Side-chain substitutions in a nanobody directed at a tyrosine recombinase

The target was a tyrosine-type recombinase/integrase from Pseudomonadota, possibly a single domain of the protein. The binding site was largely helical, with a short strand and adjoining loop, and mixed hydrophobic with charged residues.

Target sequence: MFNHIWNTAREWGYTNSISPSTGVKKYKVQYRDIYVEDYILDKIYECASDDMKDIIDVAYLLGQRPIDVVKIHSTHIYDGLLHITQQKTGKKIRFEVIGRLSEIIKRRITEEKQWLFVNKWGRKLERRSLTDYFKETRKAAMEKYPELADEIAVVQMRDLRAKTATDISLKVDDQLARKQLGHSSSKTTQIYIRKDKPIKPIK

Starting nanobody sequence: QVQLVESGGGLVQAGGSLRLSCAASGFISRISYMAWYRQAPGKEREWVAAIYLYLGVTKYADSVKGRFTISRDNAKNTVYLQMNSLKPEDTAVYYCYVGTSGGYWGQGTQVTVSA

The predicted pose of the binder on its target:
């Protein structure tokens, strides 16, 4: 009897897969359902150090997980492209090195073999350290804007990936949101879309 | 504080060409795509073309495929819409859109295609 490892989950987050070899149902996963509004992200960004601003921008523009952002290295940048192999899935994605991404890379990469993001000692920025720096930035924003503190307090770095997916899907195309996030199916992308698509009224 | 300046609209005969430009200025750090929309009199605003900056992907509405080309100039933060083989049904106000949720619209530029 191994089926009691289930957790109750909201209707939209269910997986119905059952392992035939054991008869044990997979854990039901409860998905985070927070969309970071632009005005909230702007307050956090305002309180961010220059380093944290660059990290926020890269995480949002690329829609990549924090672990994949801190792994960016100069050797992954060639032929005008940034090459990312996602840690969680092994999926490979290429991004054009243009616009804000290009500006960040040109400013930060000064040597042939170098991590894009480094700590205060010049070493690879670890994902845990990034998480801690983001919490400090968020705390500063909560203190400066106490009327927004509850909305700011719930924001996590991983929510930028969901914001990217939602923003792309709302404007044009679920399939492009899937490609940006590196998902193999549209169902996985829908987990990250955190606002209903509007009926496209023109008036 | 992003400002969008559209240009290149006007009156053209059917079969002719126009090139629309949209220059973006101001703070634009979170812009991930640029697009053109259009709105004919009495109709809903419709998407025409988009370019997704970091994926390097362009997409077009079926009604304009093969006739319109979206492109960009990274040095000038400018997006273009090259419109060839224009038809009277392409007559509309064309709007530039830049950004994501809470993005920025241009004021629009009129394109009129005479028979």
């Amino acid at each position: 009897m191994f089926n009691h490892i289930w957790n109750t989950a909201r209707e939209w987050g269910y997986t119905n897969s059952i392992s035939p070899s054991t008869g044990v149902k997979k854990y039901k996963v409860q998905y985070r359902d927070i969309y970071v509004e632009d005005y909230i992200l702007d307050k956090i960004y305002e309180c961010a150090s220059d380093d944290m601003k660059d990290i926020i921008d890269v995480a949002y523009l690329l829609g990549q997980r924090p672990i994949d952002v801190v792994k960016i290295h100069s050797t992954h940048i060639y032929d005008g492209l940034l090459h990312i192999t996602q840690q969680k899935t092994g999926k490979k994605i290429r991004f054009e090195v243009i616009g804000r991404l290009s500006e960040i890379i040109k400013r930060r990469i000064t040597e042939e073999k170098q991590w894009l993001f480094v700590n205060k000692w010049g070493r690879k920025l670890e994902r845990r350290s990034l998480t801690d720096y983001f919490k400090e930035t968020r705390k500063a924003a909560m203190e400066k804007y106490p009327e927004l503190a509850d909305e700011i307090a719930v924001v996590q770095m991983r929510d930028l990936r969901a914001k990217t997916a939602t923003d792309i899907s709302l404007k044009v195309d679920d399939q492009l949101a899937r490609k940006q996030l590196g998902h193999s199916s549209s169902k996985t992308t829908q987990i990250y879309i955190r606002k209903d698509k509007p009926i496209k009224p023109i008036k | 504080q992003v400002q969008l300046v559209e240009s290149g609209g006007g009156l053209v005969q059917a079969g002719g060409s126009l090139r629309l430009s949209c220059a973006a200025s101001g703070f634009i750090s979170r812009i991930s795509y640029m697009a053109w929309y259009r709105q004919a009199p009495g109709k809903e605003r419709e998407w025409v073309a988009a370019i997704y900056l970091y994926l390097g992907v362009t997409k077009y509405a079926d009604s304009v495929k093969g006739r319109f080309t979206i492109s960009r100039d990274n040095a000038k933060n400018t997006v273009y819409l090259q419109m060839n083989s224009l038809k009277p049904e392409d007559t509309a106000v064309y709007y530039c859109y830049v950004g994501t949720s809470g993005g920025y619209w241009g004021q629009g530029t009129q394109v009129t295609v005479s028979a």

All structures and binding effects described here came from computation rather than measurement. Each variant was compared with the parent sequence, the best design at that point, and all substitutions were in the nanobody. Residues are numbered sequentially along each chain, not by an antibody scheme.

1. R30I replaced a CDR1 arginine that formed a salt bridge with target Asp42 and lay against Leu41 and Tyr60. Predicted binding was far worse than for the parent sequence. No reliable pose emerged, suggesting that the starting interface depended on this arginine, which was retained.

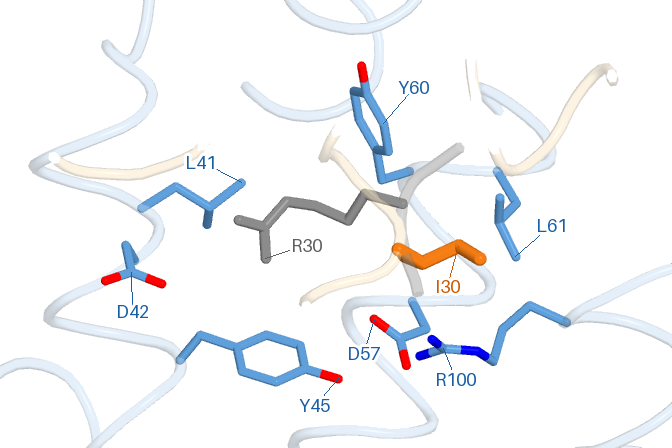
R30I near target Leu41, Asp42 and Tyr60, with the old side chain gray, the new one orange and target residues blue. Throughout, dashed lines are the polar contacts of just the one model drawn; the discussion ignores those that don't recur across predictions.

2. G102P altered a CDR3 glycine that only grazed target Asp38. The variant was predicted to engage the target more strongly and became the parent sequence. Proline rested against Asp38, the pose shifted, and nanobody Phe27 left target Tyr45. A stiffer loop may have contributed.

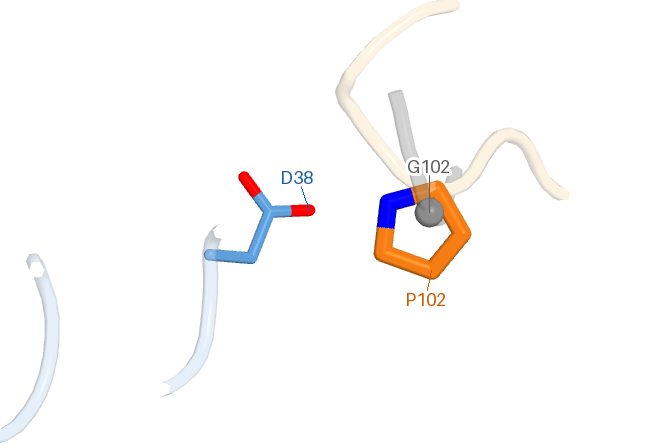
G102P beside target Asp38.

3. Y52F removed the hydroxyl from a CDR2 tyrosine touching target Ile168, Val172 and Leu176. This was a predicted loss for binding, and tyrosine stayed. In a shifted pose, phenylalanine kept Ile168 and Val172 but exchanged Leu176 for target Phe2. Making the ring less polar apparently did not improve its fit.

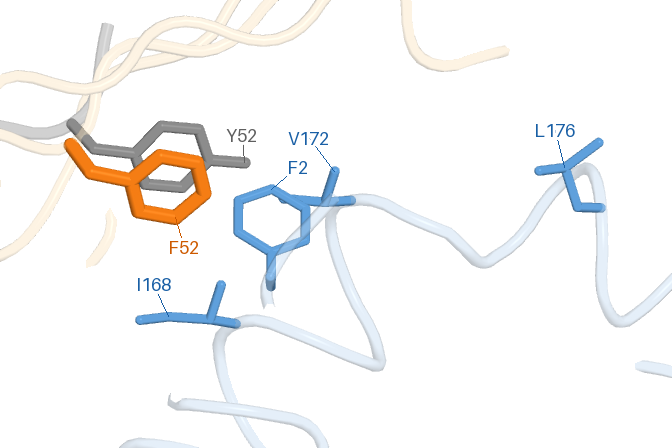
Y52F among target Phe2, Ile168, Val172 and Leu176.

4. S101R enlarged a CDR3 serine in light contact with target Asp38, Tyr60, Lys163 and Asp167. It greatly hindered modelled binding and was rejected. Arginine lay against target Tyr35, the pose moved, and nanobody Leu53 lost target Ile98. Despite the nearby acidic residues, the long side chain probably could not fit where serine had.

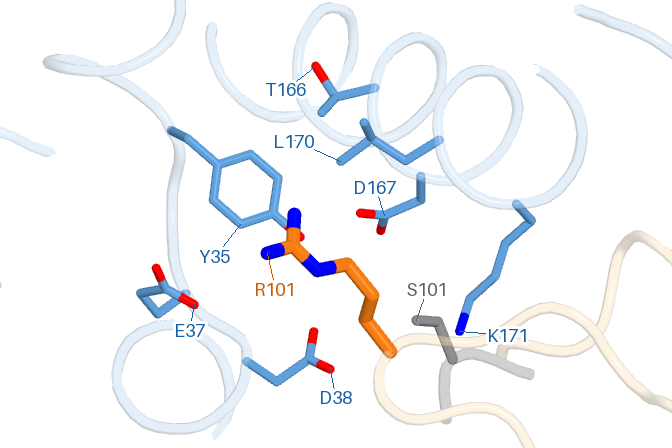
S101R with target Tyr35, Asp38 and Asp167.

5. Y52L returned to the tyrosine on target Ile168, Val172 and Leu176. The predicted interaction was strengthened, and the substitution was carried forward. Leucine contacted Ile168, Leu176 and Gln180, while nanobody Tyr33 reached Ile168 and Lys59 hydrogen-bonded to target Gln175. A compact aliphatic group seemed to suit this patch better than either aromatic ring.

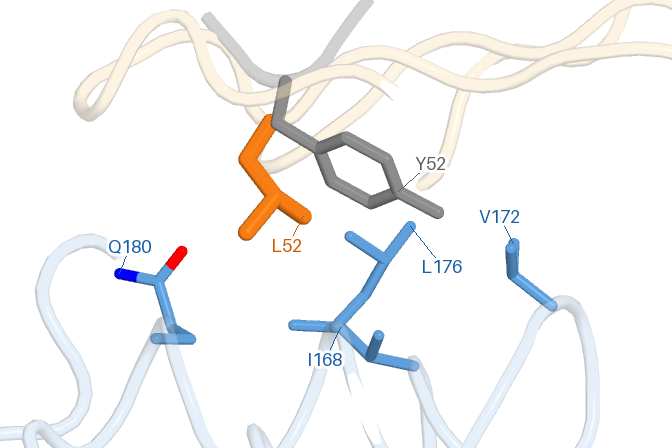
Y52L among target Ile168, Val172, Leu176 and Gln180.

6. Y33D exchanged a CDR1 tyrosine lying on target Ile168, Lys171 and Val172. The computed interaction suffered severely, and the substitution was discarded. No dependable pose was obtained. Placing a carboxylate against hydrophobic residues probably cost more than any attraction to Lys171 could repay.

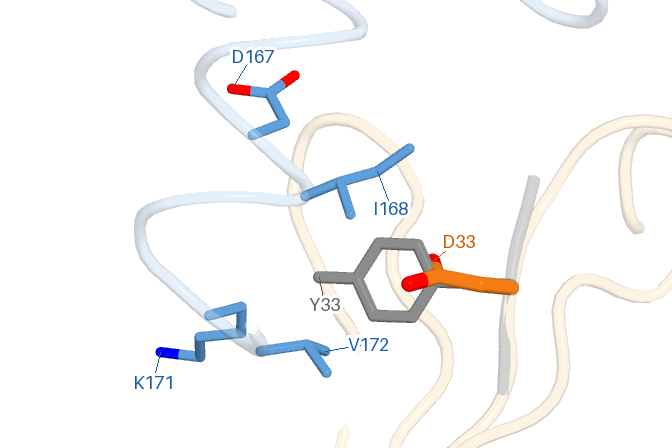
Y33D laid onto the parent pose, near target Ile168, Lys171 and Val172.

7. Y54W changed a CDR2 tyrosine surrounded by target Leu61, Leu62, Phe95, Ile98 and Leu101 and hydrogen-bonded to the backbone of Glu96 and Arg100. Predicted binding was much worse, so tyrosine was kept. Tryptophan preserved the hydrophobic contacts and the backbone pairing with Glu96, but lost the bond to Arg100. The pocket probably favored both the size of tyrosine and its hydroxyl.

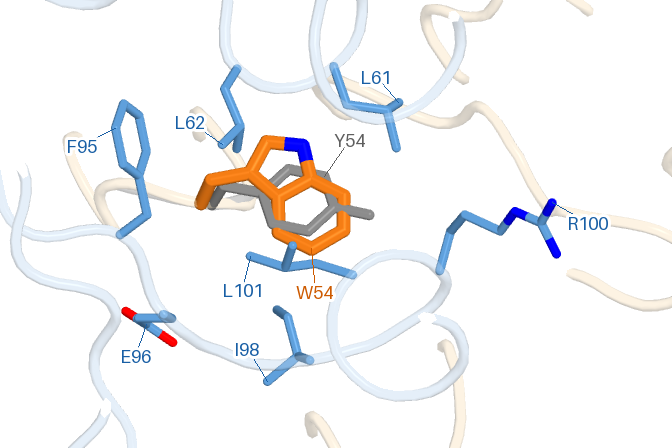
Y54W with target Leu61, Leu62, Phe95, Glu96, Ile98, Arg100 and Leu101.

8. Y97Q replaced a CDR3 tyrosine resting on target Lys171. The variant was expected to bind about as strongly as the parent sequence and was not adopted. Glutamine still touched Lys171, so a ring appeared dispensable. Elsewhere, gains such as nanobody Phe27 on target Tyr45 may have offset losses such as the salt bridge from Arg30 to target Asp57.

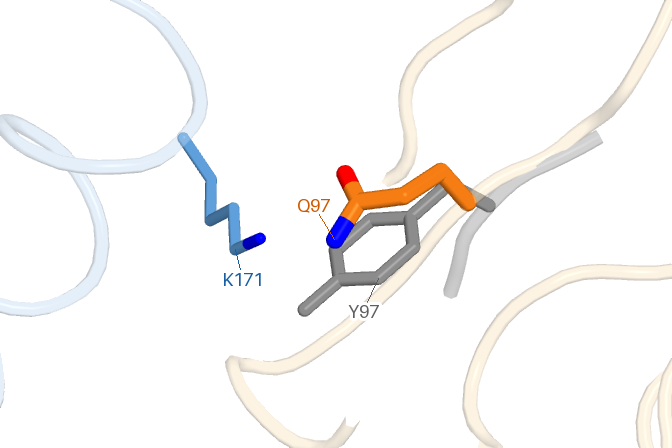
Y97Q beside target Lys171.

9. S32L enlarged a CDR1 serine that scarcely reached target Tyr60 and Leu61. It was a predicted gain for binding and entered the parent sequence. Leucine packed against both residues as well as Thr164 and Ile168, although nanobody Pro102 lost target Asp38. It probably filled a largely nonpolar gap between helices.

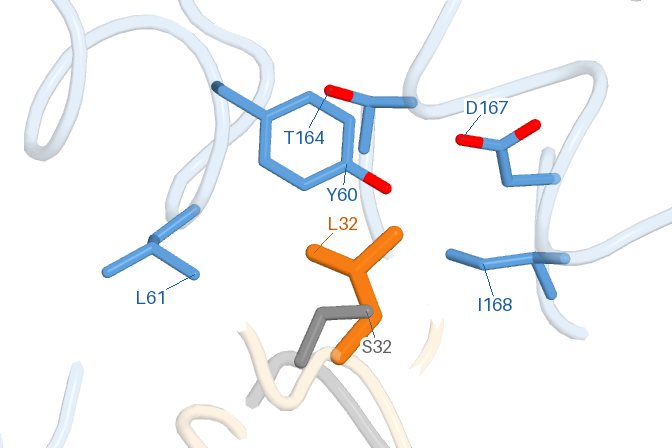
S32L among target Tyr60, Leu61, Thr164 and Ile168.

10. I31H altered a CDR1 isoleucine in marginal contact with target Leu61. It hindered modelled binding and was dropped. Histidine made equally little contact, while nanobody Tyr33 lost target Lys171. The local contacts did not explain the result, though a change in loop shape was possible.

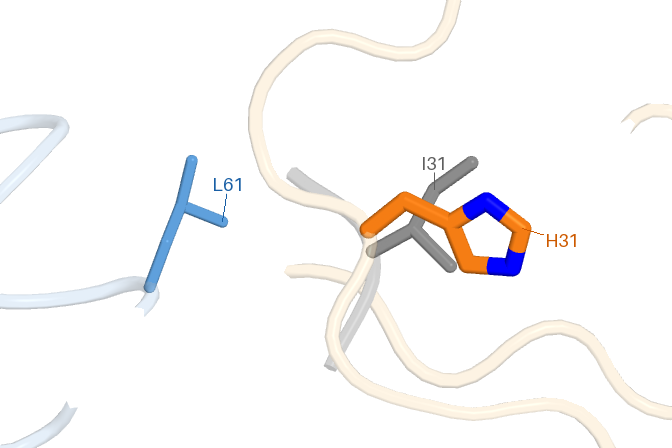
I31H near target Leu61.

11. V57I lengthened a CDR2 valine lying against target Lys179. The predicted interaction was essentially preserved, and valine stayed. Isoleucine met the same lysine, and nanobody Glu44 gained a distant contact with target Pro201. The added carbon apparently found little to bury.

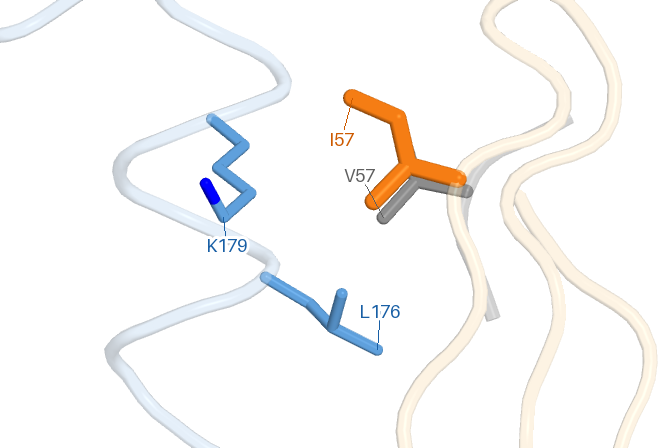
V57I near target Leu176 and Lys179.

12. Y33L revisited the tyrosine on target Ile168, Lys171 and Val172. The computed interaction benefited, and this variant became the parent sequence. Leucine kept only Ile168, but nanobody Trp47 gained a hydrogen bond to the backbone of target Val172. Unlike aspartate, leucine remained hydrophobic, and its smaller size may have let the framework approach more closely.

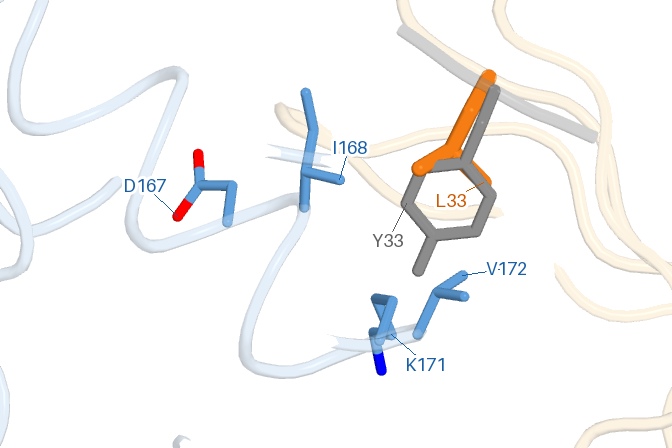
Y33L near target Ile168, Lys171 and Val172.

13. R30I was tested again, with the arginine now forming salt bridges to target Asp42 and Asp57 and touching Leu61. Predicted binding was about equivalent, and arginine was retained. Isoleucine gave up the salt bridges and lay against Asp57, Tyr60 and Leu61. The contrast with the first variant suggested that the intervening substitutions had together reduced reliance on this charge.

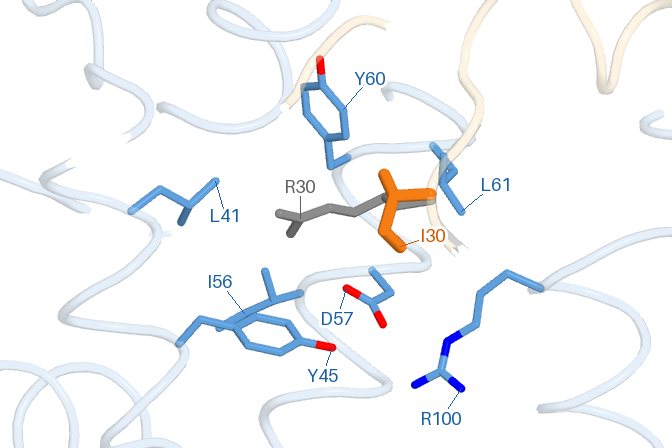
R30I with target Asp57, Tyr60 and Leu61.

14. S29T added a methyl group to a CDR1 serine that brushed target Arg100. The variant was predicted to engage the target about as strongly as the parent sequence, which was kept. Threonine made fuller contact with Arg100, but packing on a flexible, charged side chain was probably worth little.

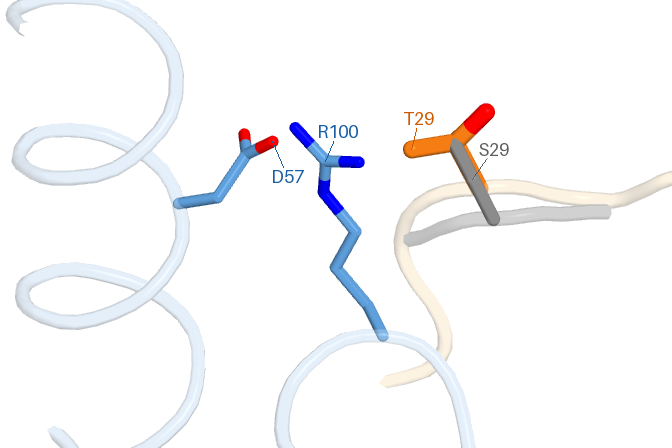
S29T near target Asp57 and Arg100.

15. L52R replaced the leucine set against target Ile168, Leu176 and Gln180. This was a large predicted loss for binding, and leucine remained. The variant had no well-defined pose. A long, charged side chain was presumably ill suited to a hydrophobic patch close to target Lys179.

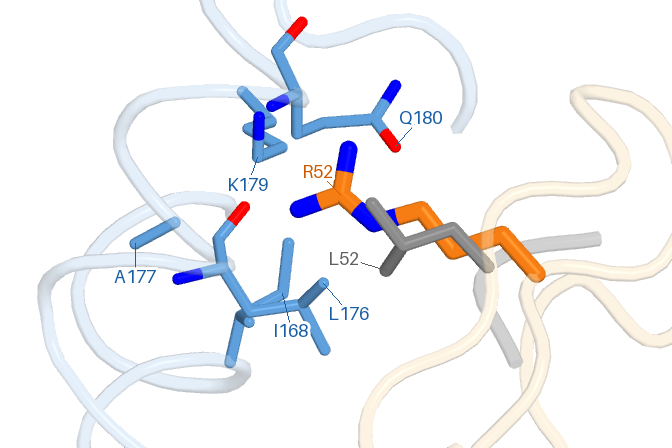
L52R laid onto the parent pose, near target Ile168, Leu176, Lys179 and Gln180.

16. Y97V shortened the tyrosine on target Lys171. It hindered predicted binding and was not retained. Valine still touched Lys171, but nanobody Arg30 lost its salt bridge to target Asp57 and Leu32 lost target Thr164. Since glutamine had been tolerated in an earlier parent, this position may have needed length or polarity that valine lacked.

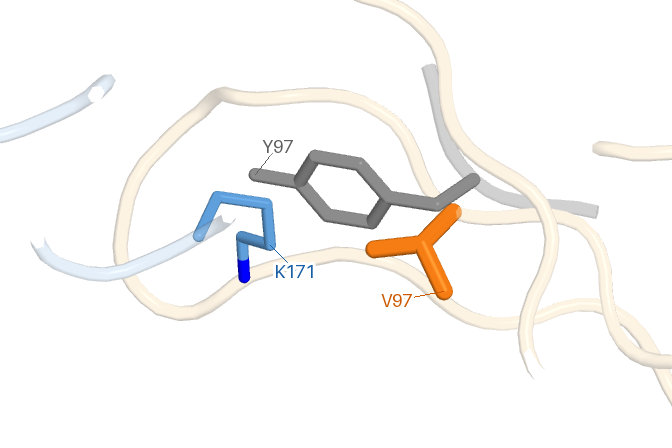
Y97V beside target Lys171.

17. L53I changed the branching of a CDR2 leucine resting on target Ile98. The modelled interaction was preserved, and leucine was kept. Isoleucine made the same contact, suggesting that either aliphatic shape would serve.

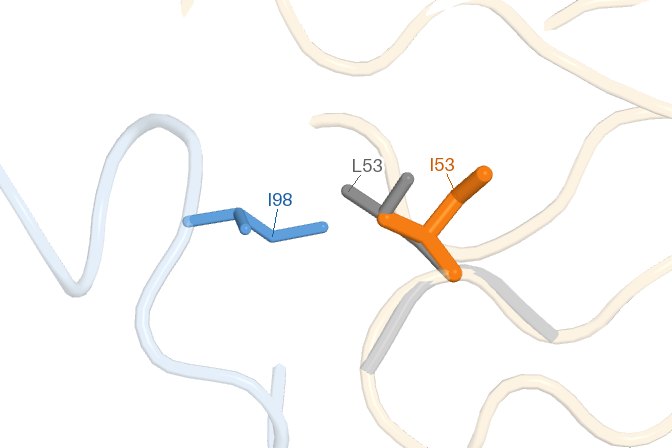
L53I beside target Ile98.

The best design combined G102P, Y52L, S32L and Y33L. It was predicted to bind far better than the starting nanobody, and its interface was modelled with confidence.

Final nanobody sequence: QVQLVESGGGLVQAGGSLRLSCAASGFISRILLMAWYRQAPGKEREWVAAILLYLGVTKYADSVKGRFTISRDNAKNTVYLQMNSLKPEDTAVYYCYVGTSPGYWGQGTQVTVSA

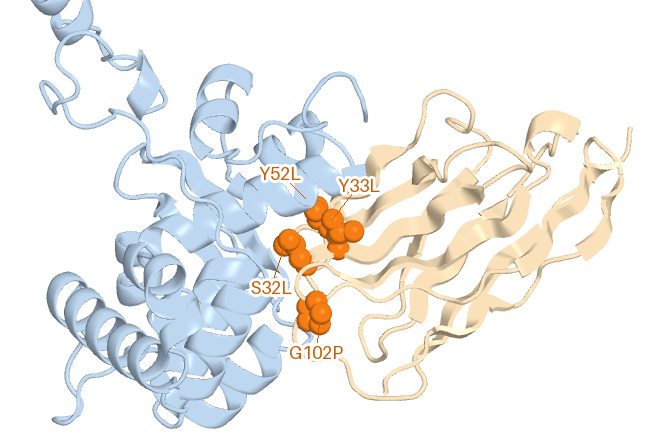
The final complex, with the target pale blue, the nanobody pale orange and the side chains that differ from the start as orange spheres.

The predictions favored a hydrophobic center with polar contacts around it. Leucines at nanobody positions 32, 33 and 52 converged on target Ile168, with Leu32 extending to Tyr60 and Leu61, and Leu52 to Leu176. Position 54 was better served by tyrosine than tryptophan, in the pocket formed by target Leu61, Leu62, Phe95, Ile98 and Leu101. In CDR3, the models preferred proline to glycine at 102, a small serine at 101, and tyrosine or glutamine at 97. Nanobody Arg30 paired with target Asp42 and Asp57, although it became replaceable as the design improved, while conservative changes at 29, 53 and 57 mattered little. The predictions argued chiefly against aspartate at 33, arginine at 52 and added bulk at 54 or 101, and also disfavored phenylalanine at 52, histidine at 31 and valine at 97.